Target, a TetR family transcriptional regulator from Glycomyces: MPTDRRTQLLDTAIAVIAEHGLRGLTHRAVQDAAGLPHGSVTYYFRTRYELLLAVVERITEVDRERALPAVNRAVRALAADRDRPDPAGIAAMLRGWWTDSRQLLLARFELELAGARDPAVREAMARCGTEFRDLAELVAVQAGSADPAFDARVIAALVDGLMFDFVTRGGLSAAHLEEGVRRALDLPR
Starting binder, a 66-residue minibinder: SFEEEIEKSDRELERILEIFRKFGRNLPDEEEVRRSLEEIKERSTSPEELRRRAQDLFADVISSFA

The predicted pose of the binder on its target:
């Protein structure tokens, strides 16, 4: 599916943040990285702030889309045999997602840290966290949780920590990631 | 108890549908899903059967928006 120019620029901006940090995000940096003429980025985003908020929304959308297969895998496994979910299959899907999205996830963590000092960034990034908890809540419901909203927060925090470790330090071995997933699926029980 | 499981399944369905609406993609036919849950409530003979059948329905609903 061809990506429209606006989306292409946002994905380029994400790569700029991943490689150079948030301070590196400028209209010029994005147009240079995309190989486009002066004014190409300004056409879609008048200010750096408008660009930044659009990047946050793009990250939120892509994260949701790429997390869903792992959620669906967990939900289906729990429906088939609640006592023996498929942590190996889920772990493989998580690792695949994180490998394919490493730049996007690095940019996400950069923006989360920026939110500590910038209320507008914090507000924008809060939706990303809320959507992750919603996805985790679907898993918690399927696991039979007595308190799905709480268990979703705990599961999401565990996955966030594993994801941070993966993109910054190489992450857990396949066997340890599988064990981490198994423990996460046991939390709502 | 059977009544507790009925109330739990109703709350869980409403939460799942709320999440679907928030994401705005491939929304399920909510009336059909609700009807299916009502049939499960009527036909189940124990809280354990109700829970199992409701969770099967929920898994199908959740998978449909992926």
């Amino acid at each position: 599916m061809p990506t429209d120019r606006r989306t292409q620029l946002l994905d380029t901006a994400i790569a700029v943040i991943a490689e150079h940090g948030l301070r590196g995000l400028t209209h010029r940096a994005v147009q240079d990285a995309a190989g486009l003429p002066h004014g190409s980025v300004t056409y879609y985003f008048r200010t750096r702030y408008e660009l930044l908020l659009a990047v946050v929304e793009r990250i939120t959308e892509v994260d949701r889309e790429r997390a869903l297969p792992a959620v669906n895998r967990a939900v289906r496994a729990l429906a088939a045999d609640r006592d023996r979910p498929d942590p190996a299959g889920i772990a493989a899907m998580l690792r695949g997602w994180w490998t394919d999205s490493r730049q996007l996830l690095l940019a996400r963590f950069e923006l989360e840290l920026a939110g500590a000092r910038d209320p507008a960034v914090r507000e924008a990034m809060a939706r990303c966290g809320t959507e992750f908890r919603d996805l985790a809540e679907l898993v918690a419901v399927q696991a039979g949780s007595a308190d799905p909203a709480f268990d979703a927060r705990v599961i999401a925090a565990l996955v966030d920590g594993l994801m941070f470790d993966f993109v910054t330090r190489g992450g857990l071995s396949a066997a340890h990631l599988e064990e981490g997933v198994r423990r996460a699926l046991d939390l709502p029980r | 108890s059977f009544e507790e499981e009925i109330e739990k399944s109703d709350r869980e369905l409403e939460r799942i549908l709320e999440i679907f609406r928030k994401f705005g993609r491939n929304l399920p036919d909510e009336e059909e899903v609700r009807r299916s849950l009502e049939e499960i409530k009527e036909r189940s003979t124990s809280p354990e059967e109700l829970r199992r059948r409701a969770q099967d329905l929920f898994a199908d609903v959740i998978s449909s928006f992926a």

The binder sat against a mainly helical surface of the target. This surface had a nonpolar strip, including L68, V75, L135, L138 and V141, flanked by acidic residues (E65, D134, E137) and basic ones (R76, R82). Helix 1 of the starting binder supplied positive charge: its R15 formed salt bridges with target D134 and E137, and its K22 paired with D134. Between them, binder I16 and I19 lay on L138, and F23 rested against R64, E131 and L135. Just after this helix, binder R25 paired with E65. Helix 3 contributed I62 on V75 and L138, F65 on L68, D60 in a salt bridge with R76, and Q55, which hydrogen-bonded to the target backbone around V141 and Q142. Helix 2 was not part of this contact surface.

All structures and binding outcomes described here were computed, and none was measured. Each trial altered the reference, meaning the best design up to that point, and a variant became the new reference only if it was predicted to bind better.

Trial 1 made three replacements in the starting binder, R15H/F58A/S63D, the first in helix 1 and the other two in helix 3. Predicted binding was reduced, and the starting design remained the reference. R15 had bridged target D134 and E137; H15 kept only a hydrogen bond to E137, while touching V141 and P148. F58 had made only slight contact with V141 and Q142, and A58 made less. S63 gave up its hydrogen bond to R76, and D63 lay against N72 instead. The weakening of the charge pairing at position 15 is a plausible contributor, but the three changes were not separated.

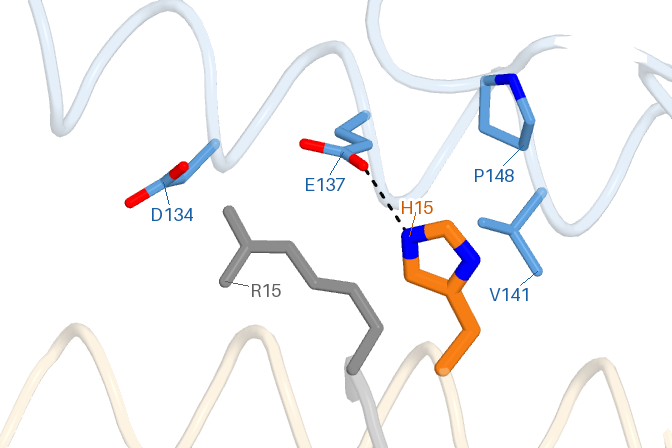
Close-up of R15H on the binder, with the old side chain in gray, the new one in orange and target residues D134, E137, V141 and P148 in blue. Only one of the repeated predictions is pictured each time, with dashes for its possible hydrogen bonds; the text goes by what most predictions agree on, which may be fewer bonds.

Trial 2 tested the single replacement Q55E, in helix 3. Predicted binding was essentially unchanged, so Q55 stayed in the reference. The Q55 side chain had hydrogen-bonded to the target backbone at V141 and Q142. E55 lost those bonds but formed a salt bridge with target R82, and the binder's own backbone at this position kept its hydrogen bond to Q142. The new charge pair may simply have offset the lost hydrogen bonds.

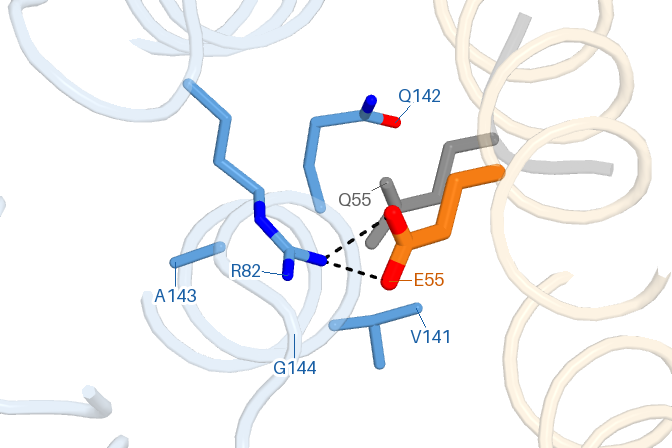
Close-up of Q55E on the binder, with target residues R82, V141, Q142, A143 and G144.

Trial 3 replaced the last residue of the chain, A66L. This variant outperformed the reference in silico and took its place. A66 had made only marginal contact with target N72. L66 reached V71, V75 and L138, and its backbone hydrogen-bonded to N72. The whole pose shifted as well: binder E12 now touched P148 but sat near the like-charged E137, the Q55 side chain bonded to the backbone of S145, and F65 no longer rested on L68. The likeliest reason for the gain is that a larger nonpolar side chain covered nonpolar target surface that alanine was too small to reach.

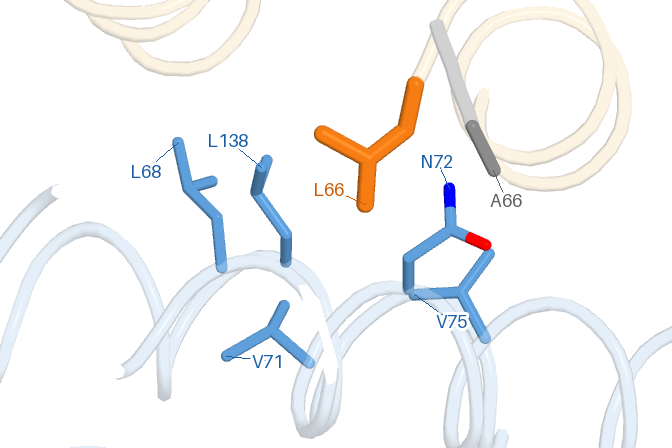
Close-up of A66L, with the old binder laid onto the new pose and target residues L68, V71, N72, V75 and L138.

Trial 4 shortened an acidic side chain in helix 1 with the replacement E12D. The variant underperformed the reference, which kept E12. Glutamate had touched target V141 and P148 while lying close to the like-charged E137. Aspartate stayed on V141 but lost P148, and the crowding with E137 was no longer seen. Elsewhere, Q55 lost its bond to the S145 backbone, and L66 lost both its backbone bond to N72 and its contact with L138. The shorter side chain's smaller reach may have mattered more than the relief from like charge.

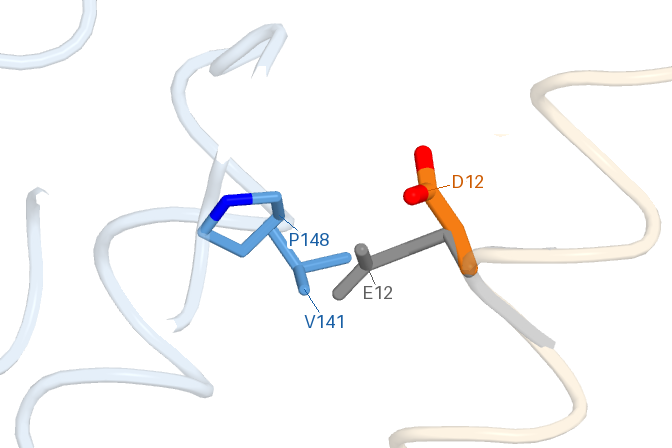
Close-up of E12D, with the old binder laid onto the new pose and target residues V141 and P148.

Trial 5 made the replacement K8A, near the start of helix 1. It was predicted to weaken binding, and K8 was retained. The lysine side chain had hydrogen-bonded to the backbone of target A146, in a loop at the edge of the site. Alanine has no polar group with which to make such a bond, and A8 had no lasting contact with the target. Loss of that bond is the simplest explanation.

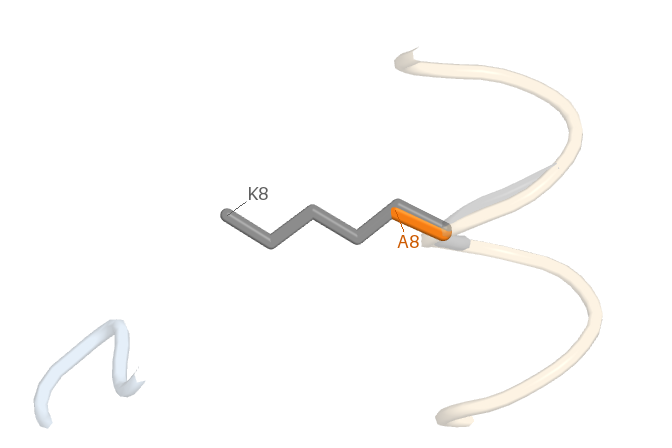
Close-up of K8A, with the old binder laid onto the new pose and no target residue close enough to be drawn.

Trial 6 joined three replacements, R15V/K22I/L66V, two in helix 1 and one at the chain end. Predicted binding was reduced by a wide margin, and the reference stood. In the reference, R15 bridged D134 and E137, K22 bridged D134, and L66 covered V71, V75 and L138. The variant could not be placed on the target with any certainty, so its new contacts cannot be described. Removing two positive charges that faced acidic target residues probably did much of the harm, though the share due to L66V is unknown.

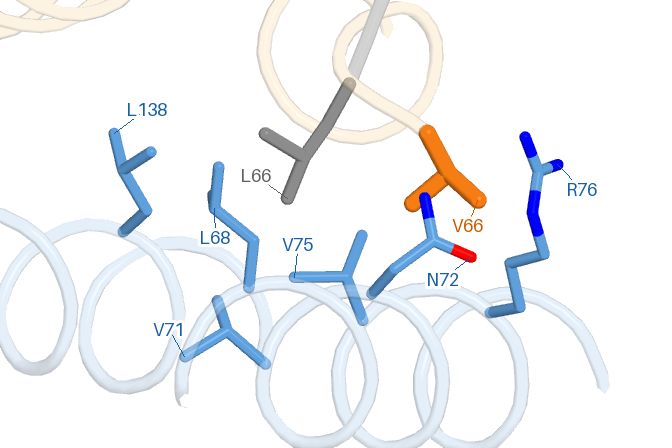
Close-up of L66V, with the variant laid onto the earlier design's pose and target residues L68, V71, N72, V75, R76 and L138.

Trial 7 brought together E12D/V33I/Q55L, with one replacement in each helix. The combination was predicted to strengthen binding and became the new reference, carrying all three changes alongside L66. Q55 had offered the target a side-chain hydrogen bond to the S145 backbone. L55 instead lay against R82, Q142 and G144, and its backbone bonded to Q142. D12 kept V141 without P148, as in Trial 4, and residue 33 had no steady target contact before or after. Around them, F58 gained V141, F20 gained L138, and K8 bonded to the S145 backbone, while F23 lost E131, I62 lost V141, and L66 lost its backbone bond to N72. The broader nonpolar contact at position 55 may have helped, but this trial alone could not assign the credit.

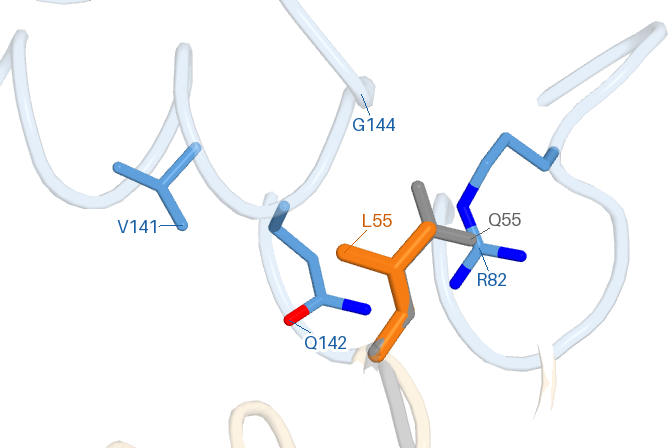
Close-up of Q55L, with the old binder laid onto the new pose and target residues R82, V141, Q142 and G144.

Trial 8 put a charge in the middle of helix 1 with I19K. Predicted binding fell, and I19 was kept. Isoleucine had rested on D134, E137 and L138. Lysine touched the same three residues and added salt bridges with D134 and E137, which on paper looks like a gain. However, binder R15 lost its own salt bridge with D134, I16 lost V141, and F20 lost L138. The added charge seems partly to have duplicated pairing that R15 already provided, at the expense of nonpolar contact.

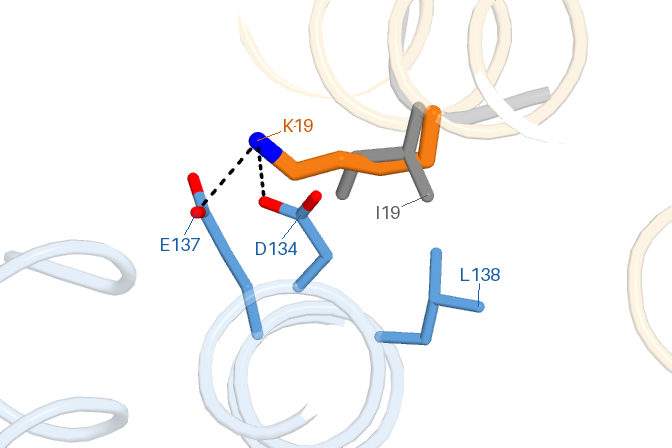
Close-up of I19K on the binder, with target residues D134, E137 and L138.

Trial 9 returned to helix 3 with L55T. The variant underperformed the reference, and L55 stayed. Leucine had covered R82, Q142 and G144, with a backbone hydrogen bond to Q142. Threonine made only light contact with A79, R82 and Q142, and that backbone bond was gone. F58 also lost V141, despite new contacts from R15 to E137, F23 to D134 and R51 to R82. Threonine is smaller and more polar than leucine, which probably left this patch less well covered.

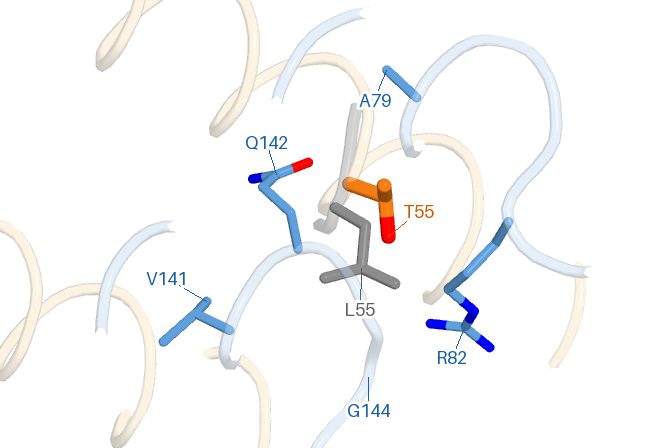
Close-up of L55T on the binder, with target residues A79, R82, V141, Q142 and G144.

Trial 10 changed three helix 3 positions at once, R51K/A59H/S63T. Predicted binding was reduced, and none of the three was carried forward. R51 had made no steady contact, whereas K51 touched target G144. A59 had bonded to Q142 through its backbone; H59 kept that bond and also lay on R76 and A79. S63 exchanged its hydrogen bond to N72 for contact with R76 as threonine, and binder D56 formed a salt bridge with R82. The variant thus gained several contacts and still fared worse, a result the contacts do not explain.

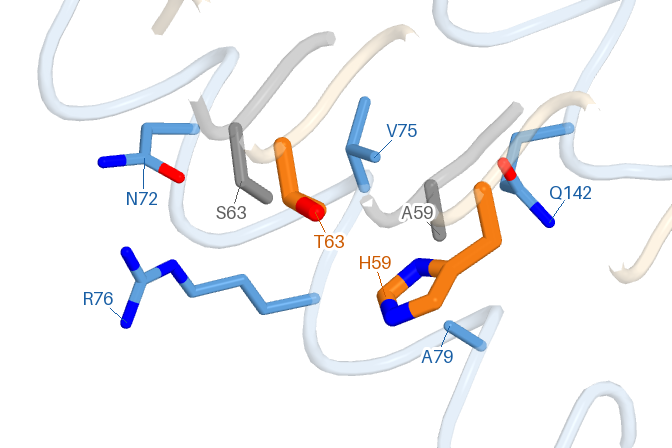
Close-up of A59H and S63T on the binder, with target residues N72, V75, R76, A79 and Q142.

Trial 11 exchanged one nonpolar side chain for another of equal size at the chain end, L66I. Predicted binding was about the same, so L66 remained. Leucine lay on V71 and N72 in the current reference; isoleucine held both and added L68, while F23 regained E131. Since the two side chains are alike in size and polarity, a near tie is unsurprising.

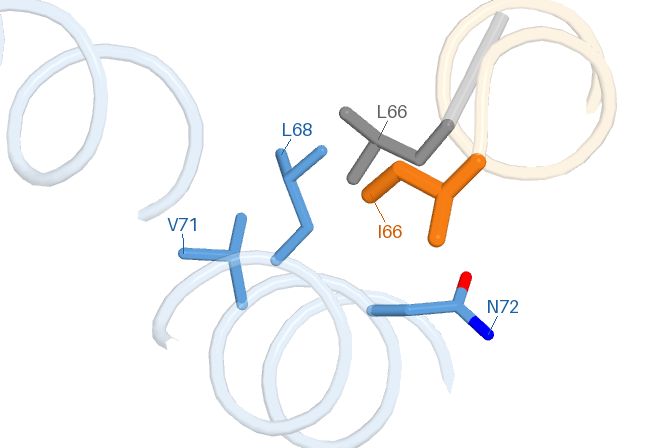
Close-up of L66I on the binder, with target residues L68, V71 and N72.

Trial 12 tested a long, positively charged side chain in helix 3, L55R. It was predicted to weaken binding severely, and the reference did not change. The backbone bond to Q142 survived, but the contacts that leucine had made with R82, Q142 and G144 disappeared, as did F58's contact with V141. Arginine carries the same charge as target R82, so repulsion there is a likely cause.

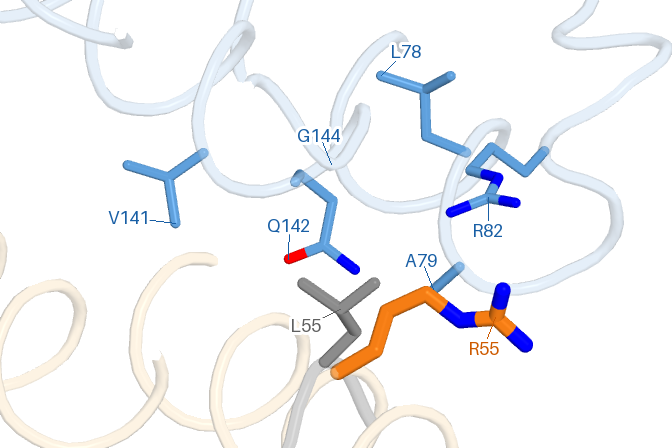
Close-up of L55R on the binder, with target residues L78, A79, R82, V141, Q142 and G144.

Trial 13 replaced an aromatic residue near the end of helix 1, F23L. Predicted binding improved, and the variant became the reference. Phenylalanine had rested on target R64 and L135, and leucine touched the same two residues. Binder R25 gained contact with L68, while F20 lost L138 and S63 lost its hydrogen bond to N72. The listed contacts do not clearly account for the gain; a smaller nonpolar side chain may simply suit this spot better.

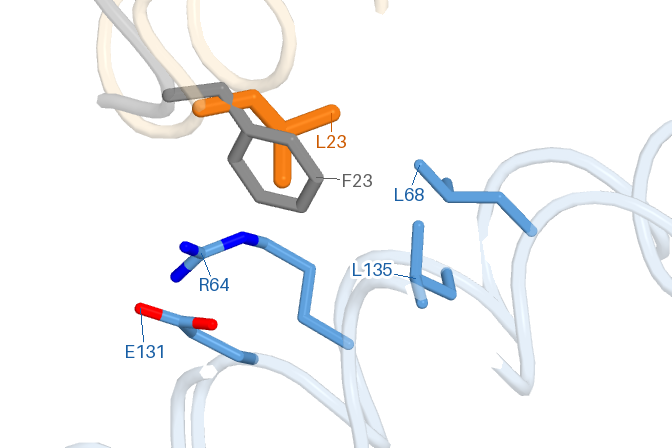
Close-up of F23L on the binder, with target residues R64, L68, E131 and L135.

Trial 14 reversed a charge in helix 3 with R52E. Predicted binding was practically unchanged, and R52 was kept. The arginine had no steady target contact, whereas E52 formed a salt bridge with R82. The opposite charges make that pairing reasonable, but it evidently added little to the prediction.

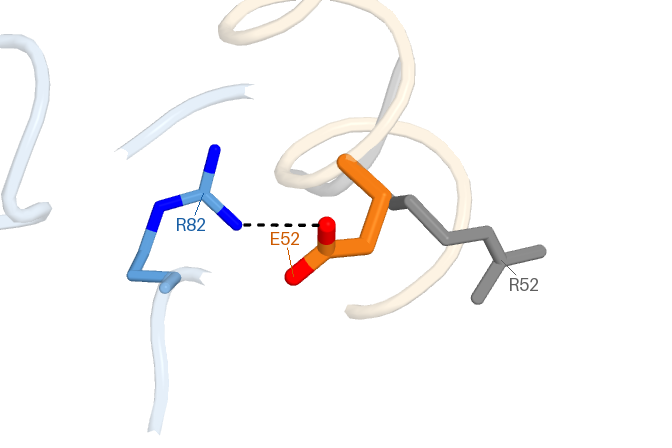
Close-up of R52E on the binder, with target residue R82.

Trial 15 made a small change in helix 3, A59S. The variant underperformed the reference, and A59 stayed. Both residues made the same backbone hydrogen bond to Q142, so the contacts offer no explanation. Serine's added polar group may have been a poor match for this position.

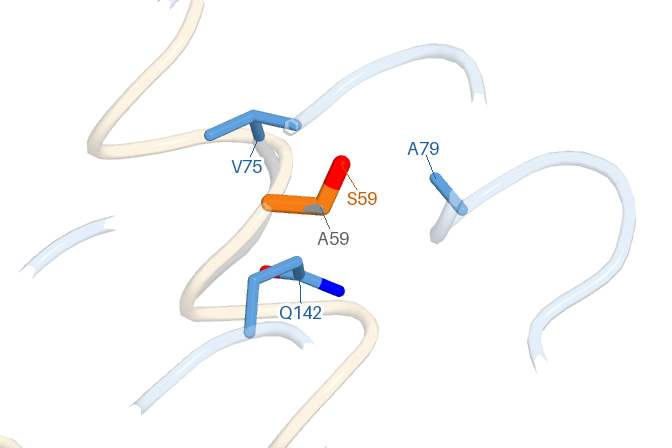
Close-up of A59S on the binder, with target residues V75, A79 and Q142.

The best design overall was therefore the variant from Trial 13, which differed from the starting binder by E12D/F23L/V33I/Q55L/A66L and was predicted to bind far more strongly.

Best binder: SFEEEIEKSDRDLERILEIFRKLGRNLPDEEEIRRSLEEIKERSTSPEELRRRALDLFADVISSFL

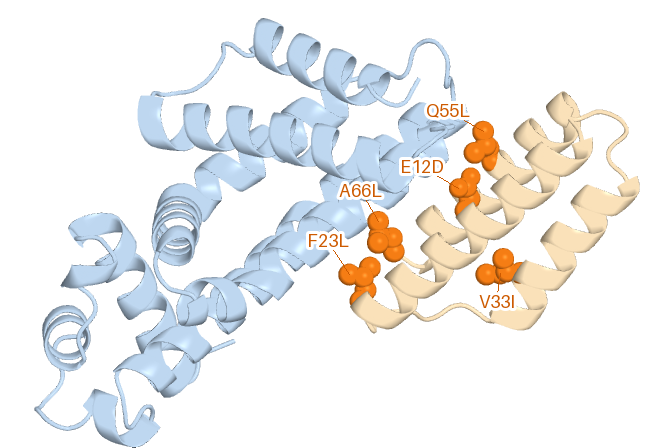
The whole final complex, with the target in pale blue, the binder in pale orange and the side chains that differ from the start as orange spheres.

The predictions favored a binder that set nonpolar side chains on the target's nonpolar strip and positive ones opposite its acidic residues. In helix 1, I16 and I19 covered L138, and lysine at position 19 was worse despite its new salt bridges. Leucine was favored over phenylalanine at position 23, against R64 and L135. R15 and K22 faced D134 and E137; every variant that removed these charges did worse, though always alongside other changes. K8 was worth keeping for its hydrogen bond to the loop backbone. Position 12 remains unsettled, because aspartate was worse alone but was present in the improved combination.

In helix 3, position 55 called for a medium-sized nonpolar side chain: leucine was better than threonine and far better than arginine, whose charge matches that of R82. Position 59 favored alanine, since serine was worse by itself and histidine was part of a losing combination. At the chain end, position 66 called for leucine or isoleucine, which reach V71 and its neighbors where alanine cannot.

The main things to avoid were positive charge beside R82, loss of positive charge opposite D134 and E137, and polar replacements at nonpolar contact positions. New salt bridges were no guarantee of a gain: those made to R82 by glutamate at position 52 or 55 left predicted binding about the same.